Engineer: The target is ribosyldihydronicotinamide dehydrogenase [quinone].

Target sequence: MPGKNVLIVYAHQEPKSMNGSLKNIAVDVLQKQGCSIIISDLYSMNFNAAATRNDITGELCNPQHFRYGAETMEAFKKGVLCEDILKEQEKVKVADLIIFQFPLYWYSFPAIMKGWIDRVFVQGFAFDFPGCYDTGLLKDKLALLSFTTGGTEEMFSKDGMRGDIRMA

Starting minibinder: MMSREEILADFDRVYEKYKDVFDSGEPVYVALVPVAPVLEGLAELLRQNGVRRVVRREFPEALLDAVERARR

Modelled complex:
């Protein structure tokens, strides 16, 4: 039986960091399992994290009032999203598992990874209406969130997340 | 292609290469979640699906478990 396809979306500036080491462990372990691995090393790629009108390579549907969600949905349907987004979407499409490898910044994804999510997971590709997540390409896909929190302080307990995320 | 137990034994054997990852004291956490709800915000996603700290071979175990569960 063919091995699974794994996409690692990785966000750390330092290759020798804990996150860099965790990414390397994942590659080593999963290759030995027989997986095919693609890595989006966001900082090394200088991945553009800003969702702007330049994400669409053609004419806008409404240039008088730009609505990113609507314009990118139409661009996805027409195949005119900018090339870096299209390349990431193809990696997602073929993946059986997505691993997000990152340091926790302000109880959330780092900005560069959030930007990847914003620009890659467009309506029509990642979700659609009606049914939202039940109708997108991603509806049956799993993600492994793998992250570090810095320091030695326990952040989570058996009863869930300690403290309000807004207190960060 | 190596078996699960061979992979974990190999990881234990070469652990020195990765010693600083798990001996530094910096916590490492994993959560296996549906991809689509990633759009909902990280904190709520972790509450809904569970998150755990992992050490040593628990990390490669989580990777292998995730790969097995990703298959339909």
């Amino acid at each position: 039986m063919p091995g699974k396809n794994v996409l690692i979306v990785y966000a750390h500036q330092e290759p020798k960091s804990m996150n860099g080491s965790l990414k390397n462990i994942a590659v080593d372990v999963l290759q030995k399992q027989g997986c095919s691995i693609i890595i989006s090393d966001l900082y090394s790629m200088n991945f553009n994290a800003a969702a702007t009108r330049n994400d669409i390579t053609g004419e806008l549907c409404n240039p008088q009032h730009f609505r990113y969600g609507a314009e990118t949905m139409e661009a996805f349907k027409k195949g005119v999203l900018c090339e870096d987004i299209l390349k990431e979407q193809e990696k997602v499409k073929v993946a059986d598992l997505i691993i997000f490898q990152f340091p926790l910044y302000w109880y959330s994804f780092p900005a560069i990874m959030k930007g990847w999510i914003d620009r890659v997971f467009v309506q029509g590709f990642a979700f659609d209406f009606p049914g939202c997540y039940d109708t997108g390409l991603l509806k049956d896909k799993l993600a492994l969130l793998s992250f570090t929190t810095g320091g030695t302080e326990e952040m989570f307990s058996k009863d869930g997340m300690r403290g309000d995320i807004r207190m960060a | 292609m190596m078996s699960r137990e061979e992979i974990l034994a190999d990881f234990d054997r070469v652990y020195e290469k990765y010693k600083d990852v798990f001996d530094s004291g910096e916590p490492v956490y994993v959560a296996l979640v549906p991809v689509a709800p990633v759009l909902e915000g990280l904190a709520e996603l972790l509450r809904q699906n569970g998150v755990r700290r992992v050490v040593r071979r628990e990390f490669p175990e989580a990777l292998l478990d995730a790969v097995e569960r990703a298959r339909r």

Analyst: All structures and effects on binding here are computed from a model's assessment of the interface, not measured.

Engineer: The first round mutates the binder from L to Y at position 32 and F to S at position 59. What happens?

Analyst: Predicted binding is weaker, so the starting design stays. On the binder's strand, Y32 keeps target L144 but loses L142. In the fourth helix, F59 rests against target L22 and I25, whereas serine only grazes L22. Either loss of hydrophobic contact could be responsible.

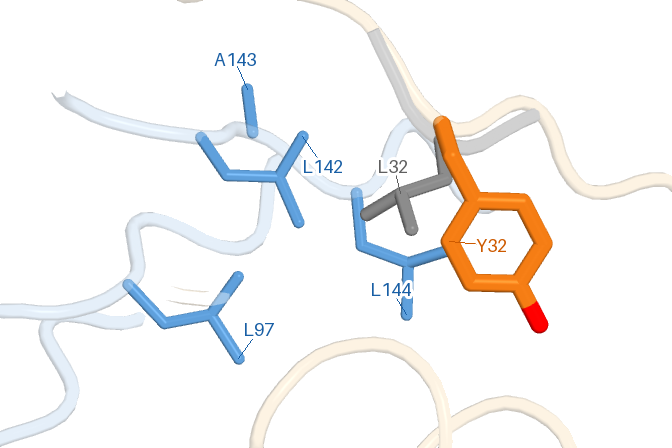
L to Y at position 32, with the old side chain gray, the new one orange, and target residues including L142 and L144 blue. In every panel, a dashed line is a polar contact in that particular model; the description keeps to bonds found in a majority of the models.

Engineer: What about L to R at position 63 with R to E at position 71?

Analyst: The predicted effect is strongly negative. Binder L63 lies against target A26 and V29, and binder R71 sits by the like-charged target K4. The variant cannot be placed reliably. Burying a charge at 63 may outweigh any relief of repulsion at 71.

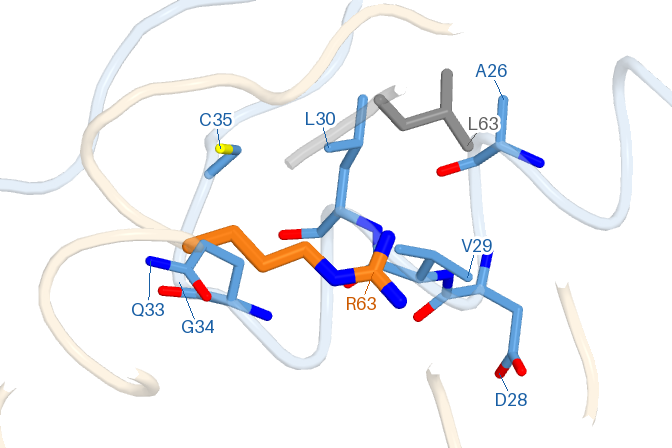
L to R at position 63, with target A26 and V29.

Engineer: And A to S at position 31, plus A to V at position 70?

Analyst: That pair underperforms badly in silico. Binder A31 pairs its backbone with target L145, and binder A70 touches target L97. No dependable bound structure emerges, so the cause is unclear.

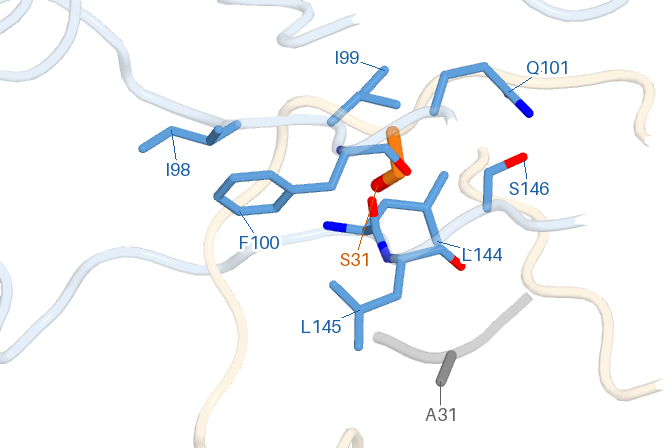
A to S at position 31, near target L144, L145 and S146.

Engineer: How does Y to M at position 18 fare?

Analyst: It is expected to hurt. Either loop residue touches target I25, but nearby binder V21 loses target S21 and L22. The aromatic ring may help hold this loop in place.

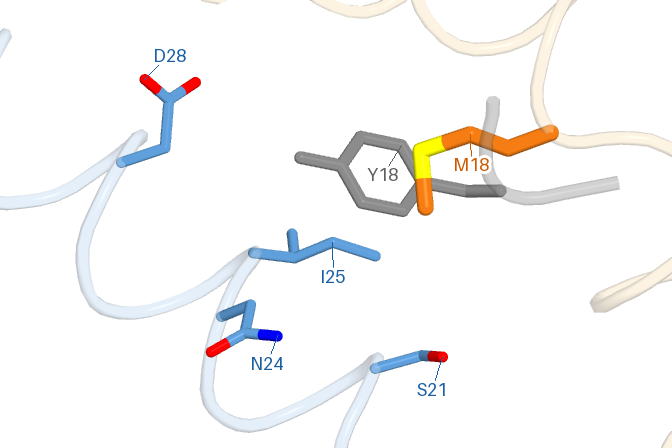
Y to M at position 18, with target S21 and I25.

Engineer: Next are F to H at position 22 and P to K at position 27.

Analyst: Predicted binding is stronger, making this the best design so far. Binder K27 replaces proline's contact with target T152 with a backbone hydrogen bond to T149. Proline lacks an amide hydrogen, so lysine plausibly suits strand pairing better. Binder residue 22 meanwhile trades target L22 and I25 for M18, and this round cannot separate the two effects.

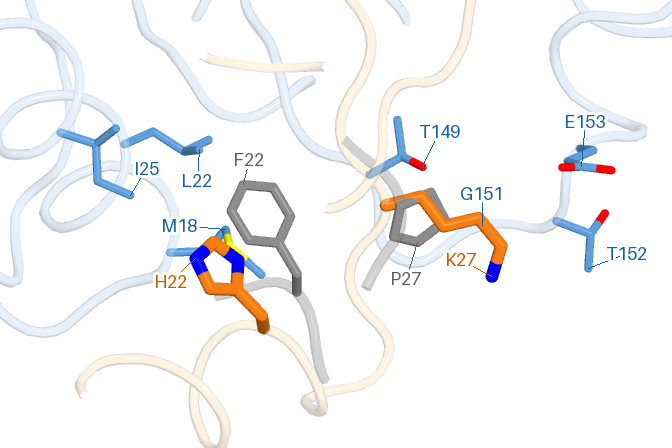
P to K at position 27 and F to H at position 22, with target M18, L22 and T149.

Engineer: On that design, what does A to V at position 66 do?

Analyst: It is computed to be highly unfavorable. Valine still touches target L97 and L144, but neighboring binder V67 loses its hydrogen bond and packing with target K4. A branched side chain may fit poorly under this helix.

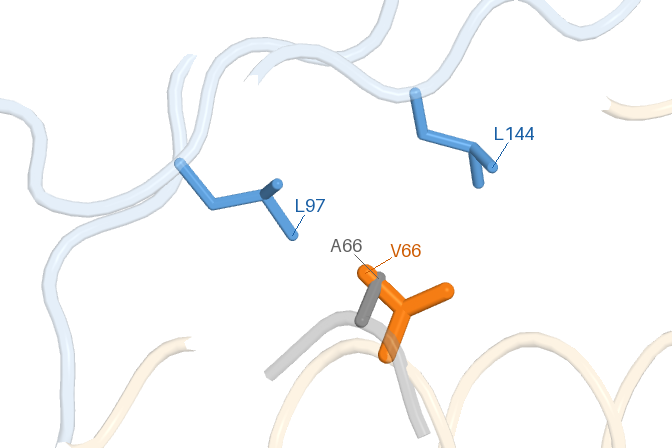
A to V at position 66, beside target L97 and L144.

Engineer: What about L to R at position 42?

Analyst: It outperforms the best design so far in silico and is kept. In this binder loop, leucine touches target F102, S108 and F109, while arginine has no lasting partner. Elsewhere, binder K27 gains a salt bridge to target E154, and binder V38 exchanges target I117 for F100. The benefit may be indirect, since the local contacts don't explain it.

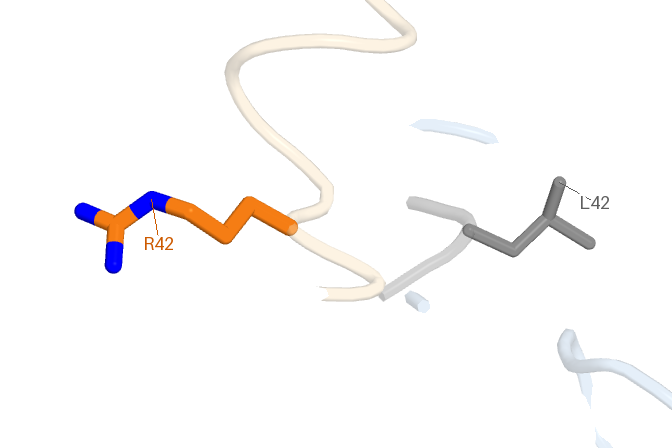
L to R at binder position 42.

Engineer: Now take Y to L at position 18 and V to Y at position 51.

Analyst: Predicted binding is much weaker. The binder shifts, and its L18 reaches target M18 and L22 as well as I25. Binder residue 51 loses target F147 and I165. Tyrosine may be too bulky there, though either mutation could drive the shift.

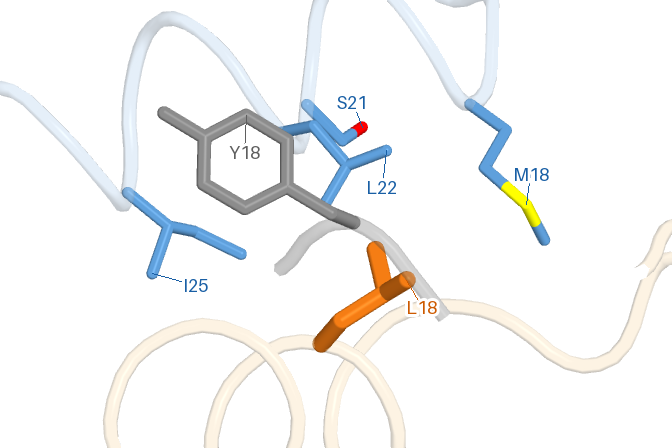
Y to L at position 18, with target M18, L22 and I25.

Engineer: And F to Y at position 59 with L to N at position 63?

Analyst: These are expected to hurt considerably. The original pair covers target L22, I25, A26 and V29. The binder moves, and neither replacement holds a contact, suggesting that this hydrophobic face of the target helix disfavors added polarity.

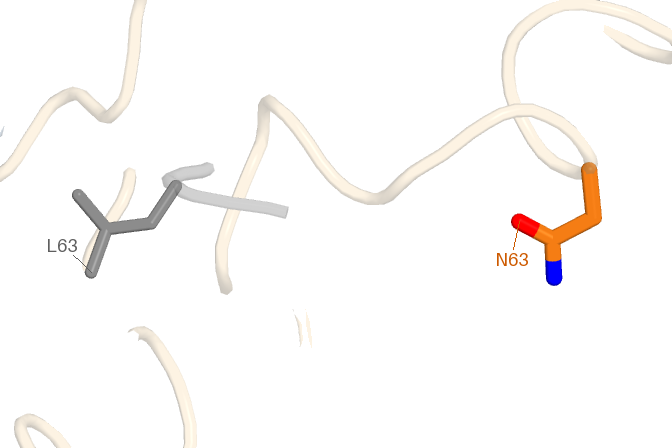
L to N at binder position 63.

Engineer: What comes of R to L at position 47 and E to D at position 68?

Analyst: Predicted binding is about the same, so neither is kept. In the binder's third helix, L47 reaches target F102, L104 and F147, where arginine has no stable contact. Either acid at 68 only brushes the target. The extra packing brings no evident gain.

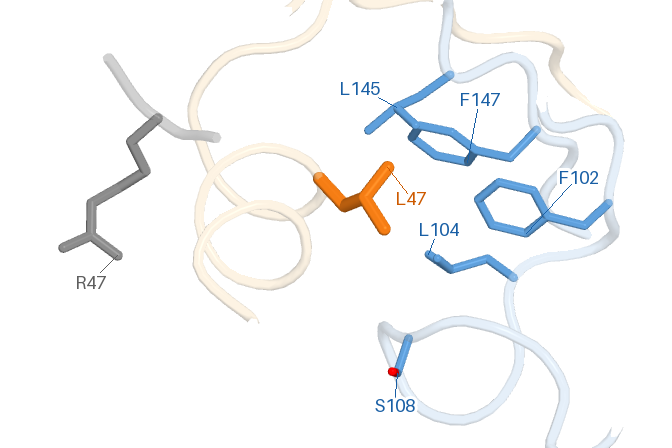
R to L at position 47, with target F102, L104 and F147.

Engineer: How about A to M at position 31?

Analyst: The predicted effect is neutral, and alanine stays. Methionine keeps the backbone bond to target L145 and adds packing there, but binder V33 loses its own contact with that leucine, and the salt bridge to target E154 disappears. These changes may cancel.

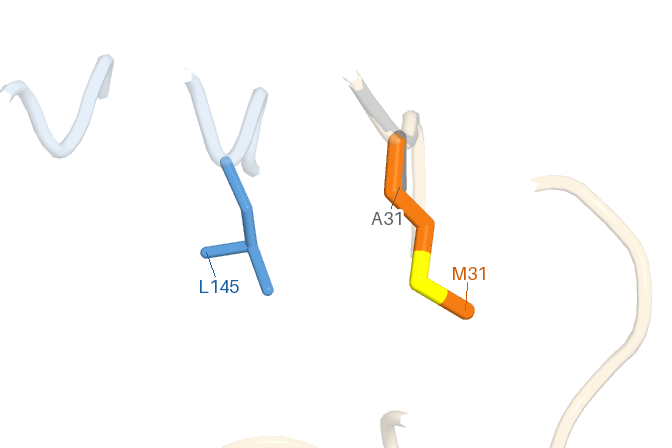
A to M at position 31, beside target L145.

Engineer: What does L to F at position 63 do?

Analyst: It underperforms in silico. Leucine touches target A26 and V29, while phenylalanine keeps A26, drops V29 and reaches I25, L30, I99 and L144. The salt bridge to target E154 is also lost. The ring may crowd the site, but the contacts give no clear explanation.

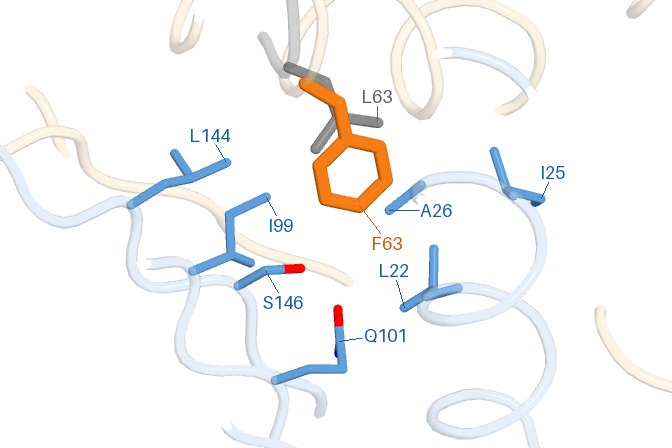
L to F at position 63, with target I25, A26, I99 and L144.

Engineer: And V to N at position 21?

Analyst: Predicted binding hardly changes, so valine remains. Asparagine retains target M18 and adds hydrogen bonds to target S21 and the K16 backbone. On a loop, these may merely replace bonds to water.

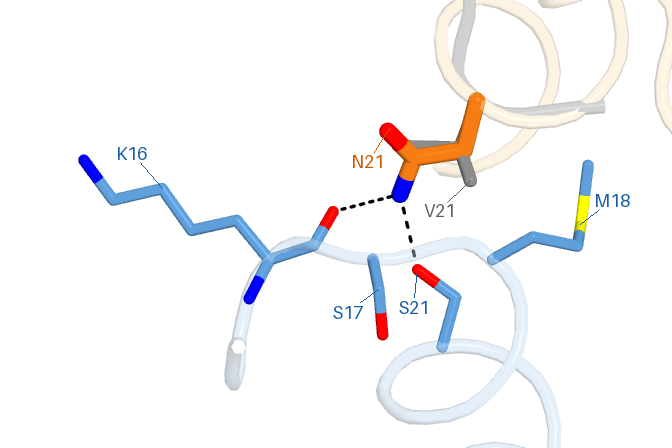
V to N at position 21, with target K16, M18 and S21.

Engineer: What about V to S at position 21 alongside A to E at position 70?

Analyst: The pair is computed to be very unfavorable, with no trustworthy placement on the target. Binder V21 touches target M18, while binder A70 bonds through its backbone to target K4 and lies against D96. Glutamate could repel that aspartate, though serine may also contribute.

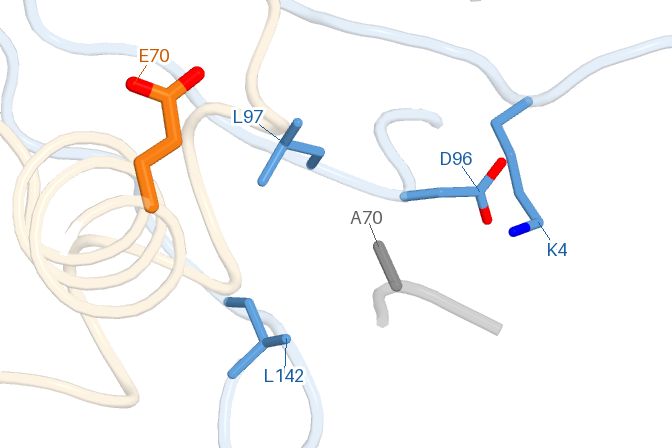
A to E at position 70, with target K4, D96 and L97.

Engineer: How does A to H at position 66 fare?

Analyst: Predicted binding is far weaker. Alanine fits against target L97 and L144, whereas the histidine variant has no reliable bound arrangement. Together with the valine result, this suggests room for only a small side chain.

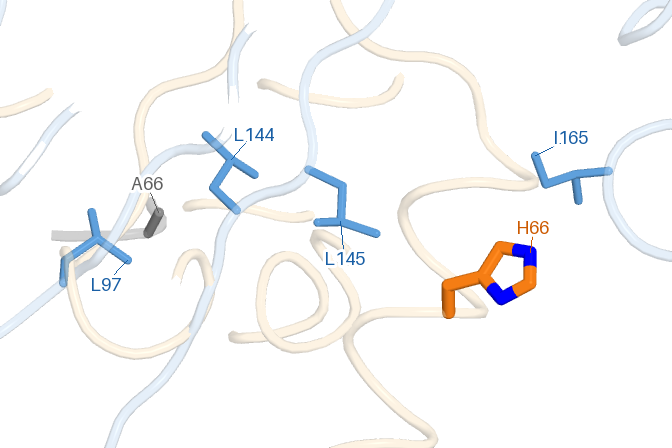
A to H at position 66, near target L97 and L144.

Engineer: Next are E to F at position 26 and R to E at position 47.

Analyst: The predicted effect is sharply negative. Beforehand, binder E26 touches target M18 and binder R47 has no regular partner. The variant's position is too uncertain for contacts to explain the drop.

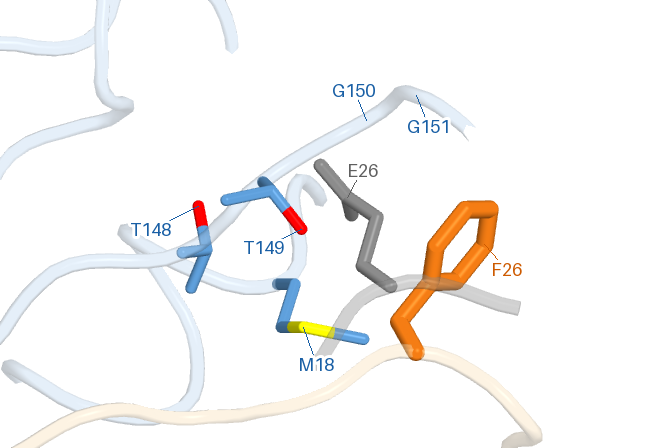
E to F at position 26, with target M18, T148 and G150.

Engineer: And F to L at position 11 with E to L at position 26?

Analyst: They are expected to hurt greatly. The binder repositions, with residue 11 of its first helix leaving target I25 for L97 and L144, while residue 26 still touches target M18. Losing either the ring or the charge could unsettle the original arrangement.

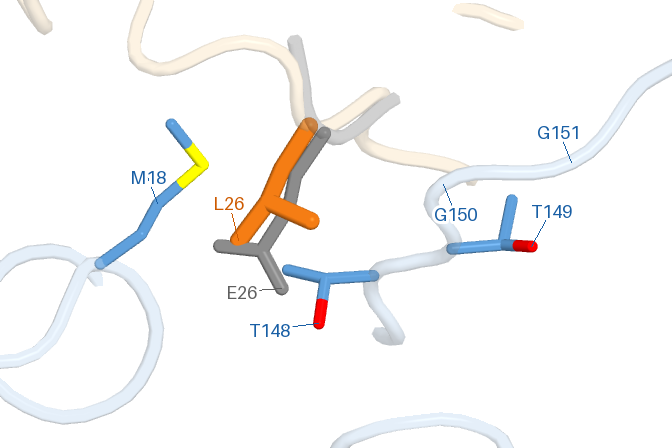
E to L at position 26, with target M18 and T149.

Engineer: What about V to A at position 35 and R to H at position 72?

Analyst: Together they are computed to be favorable, and both join the best design so far. In the binder's second helix, A35 gives up target F121 and A143 but keeps L138, L142 and the backbone bond to K141. At the binder's tip, histidine hydrogen-bonds to target D96, which arginine only skims. That bond may help, but neither mutation is tested alone.

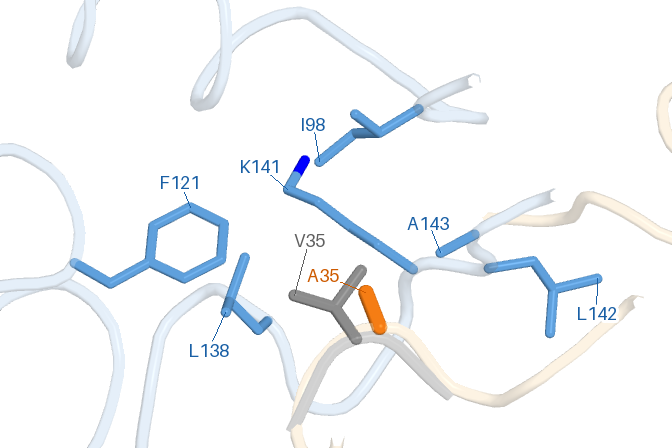
V to A at position 35, with target F121, L138 and K141.

Engineer: And H to F at position 22 with A to M at position 31?

Analyst: Predicted binding is essentially unchanged, so neither is adopted. Binder F22 contacts target M18, L22 and I25, where histidine just grazes M18, and binder M31 again adds packing on target L145. Since methionine alone is also neutral, this hints that K27 supplies the earlier joint gain.

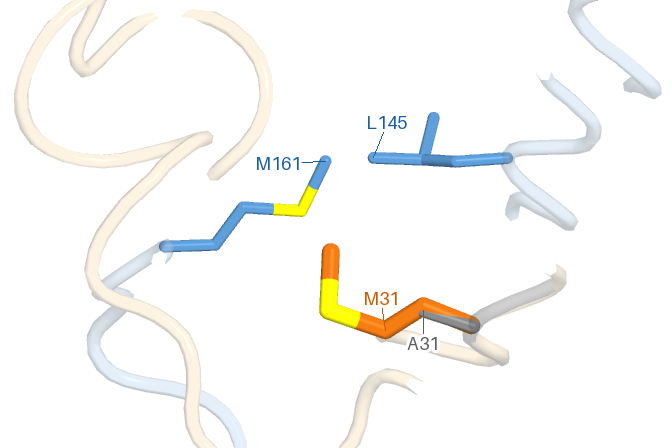
A to M at position 31, with target L145 and M161.

Engineer: Which design comes out best overall?

Analyst: The one carrying H22, K27, A35, R42 and H72. Its predicted binding is much stronger than the starting design's, and its interface is modelled with confidence.

Final sequence: MMSREEILADFDRVYEKYKDVHDSGEKVYVALVPAAPVLEGRAELLRQNGVRRVVRREFPEALLDAVERARH

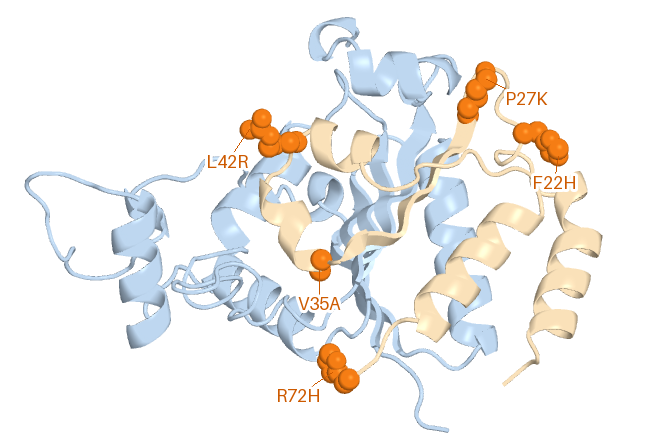
The final complex, with the target pale blue, the binder pale orange, and side chains that differ from the start as orange spheres.

Engineer: So what does this target want from a binder?

Analyst: The predictions favor a strand-like run of backbone hydrogen bonds, from binder positions 27, 29, 31, 33 and 35 to target T149, F147, L145, A143 and K141. Position 27 seems better without proline, and 31 accepts alanine or methionine.

They also favor hydrophobic cover on both sides. Binder F11, Y18, F59 and L63 lie along the target helix from L22 to V29, binder L32 meets target L142 and L144, and binder V38 and L39 meet target aromatics including F109, F121 and Y133. Position 42 does better with arginine than leucine, and the best design pairs alanine at 35 with a hydrogen-bonding histidine at 72.

The predictions argue against enlarging binder A66, or placing phenylalanine at 63 or methionine at 18. Less certainly, because those mutations come in pairs, they discourage polar residues at 59 and 63, larger ones at 51 and 70, and hydrophobic ones at 26. Extra contacts alone often bring no predicted gain, so side chains should match the space available.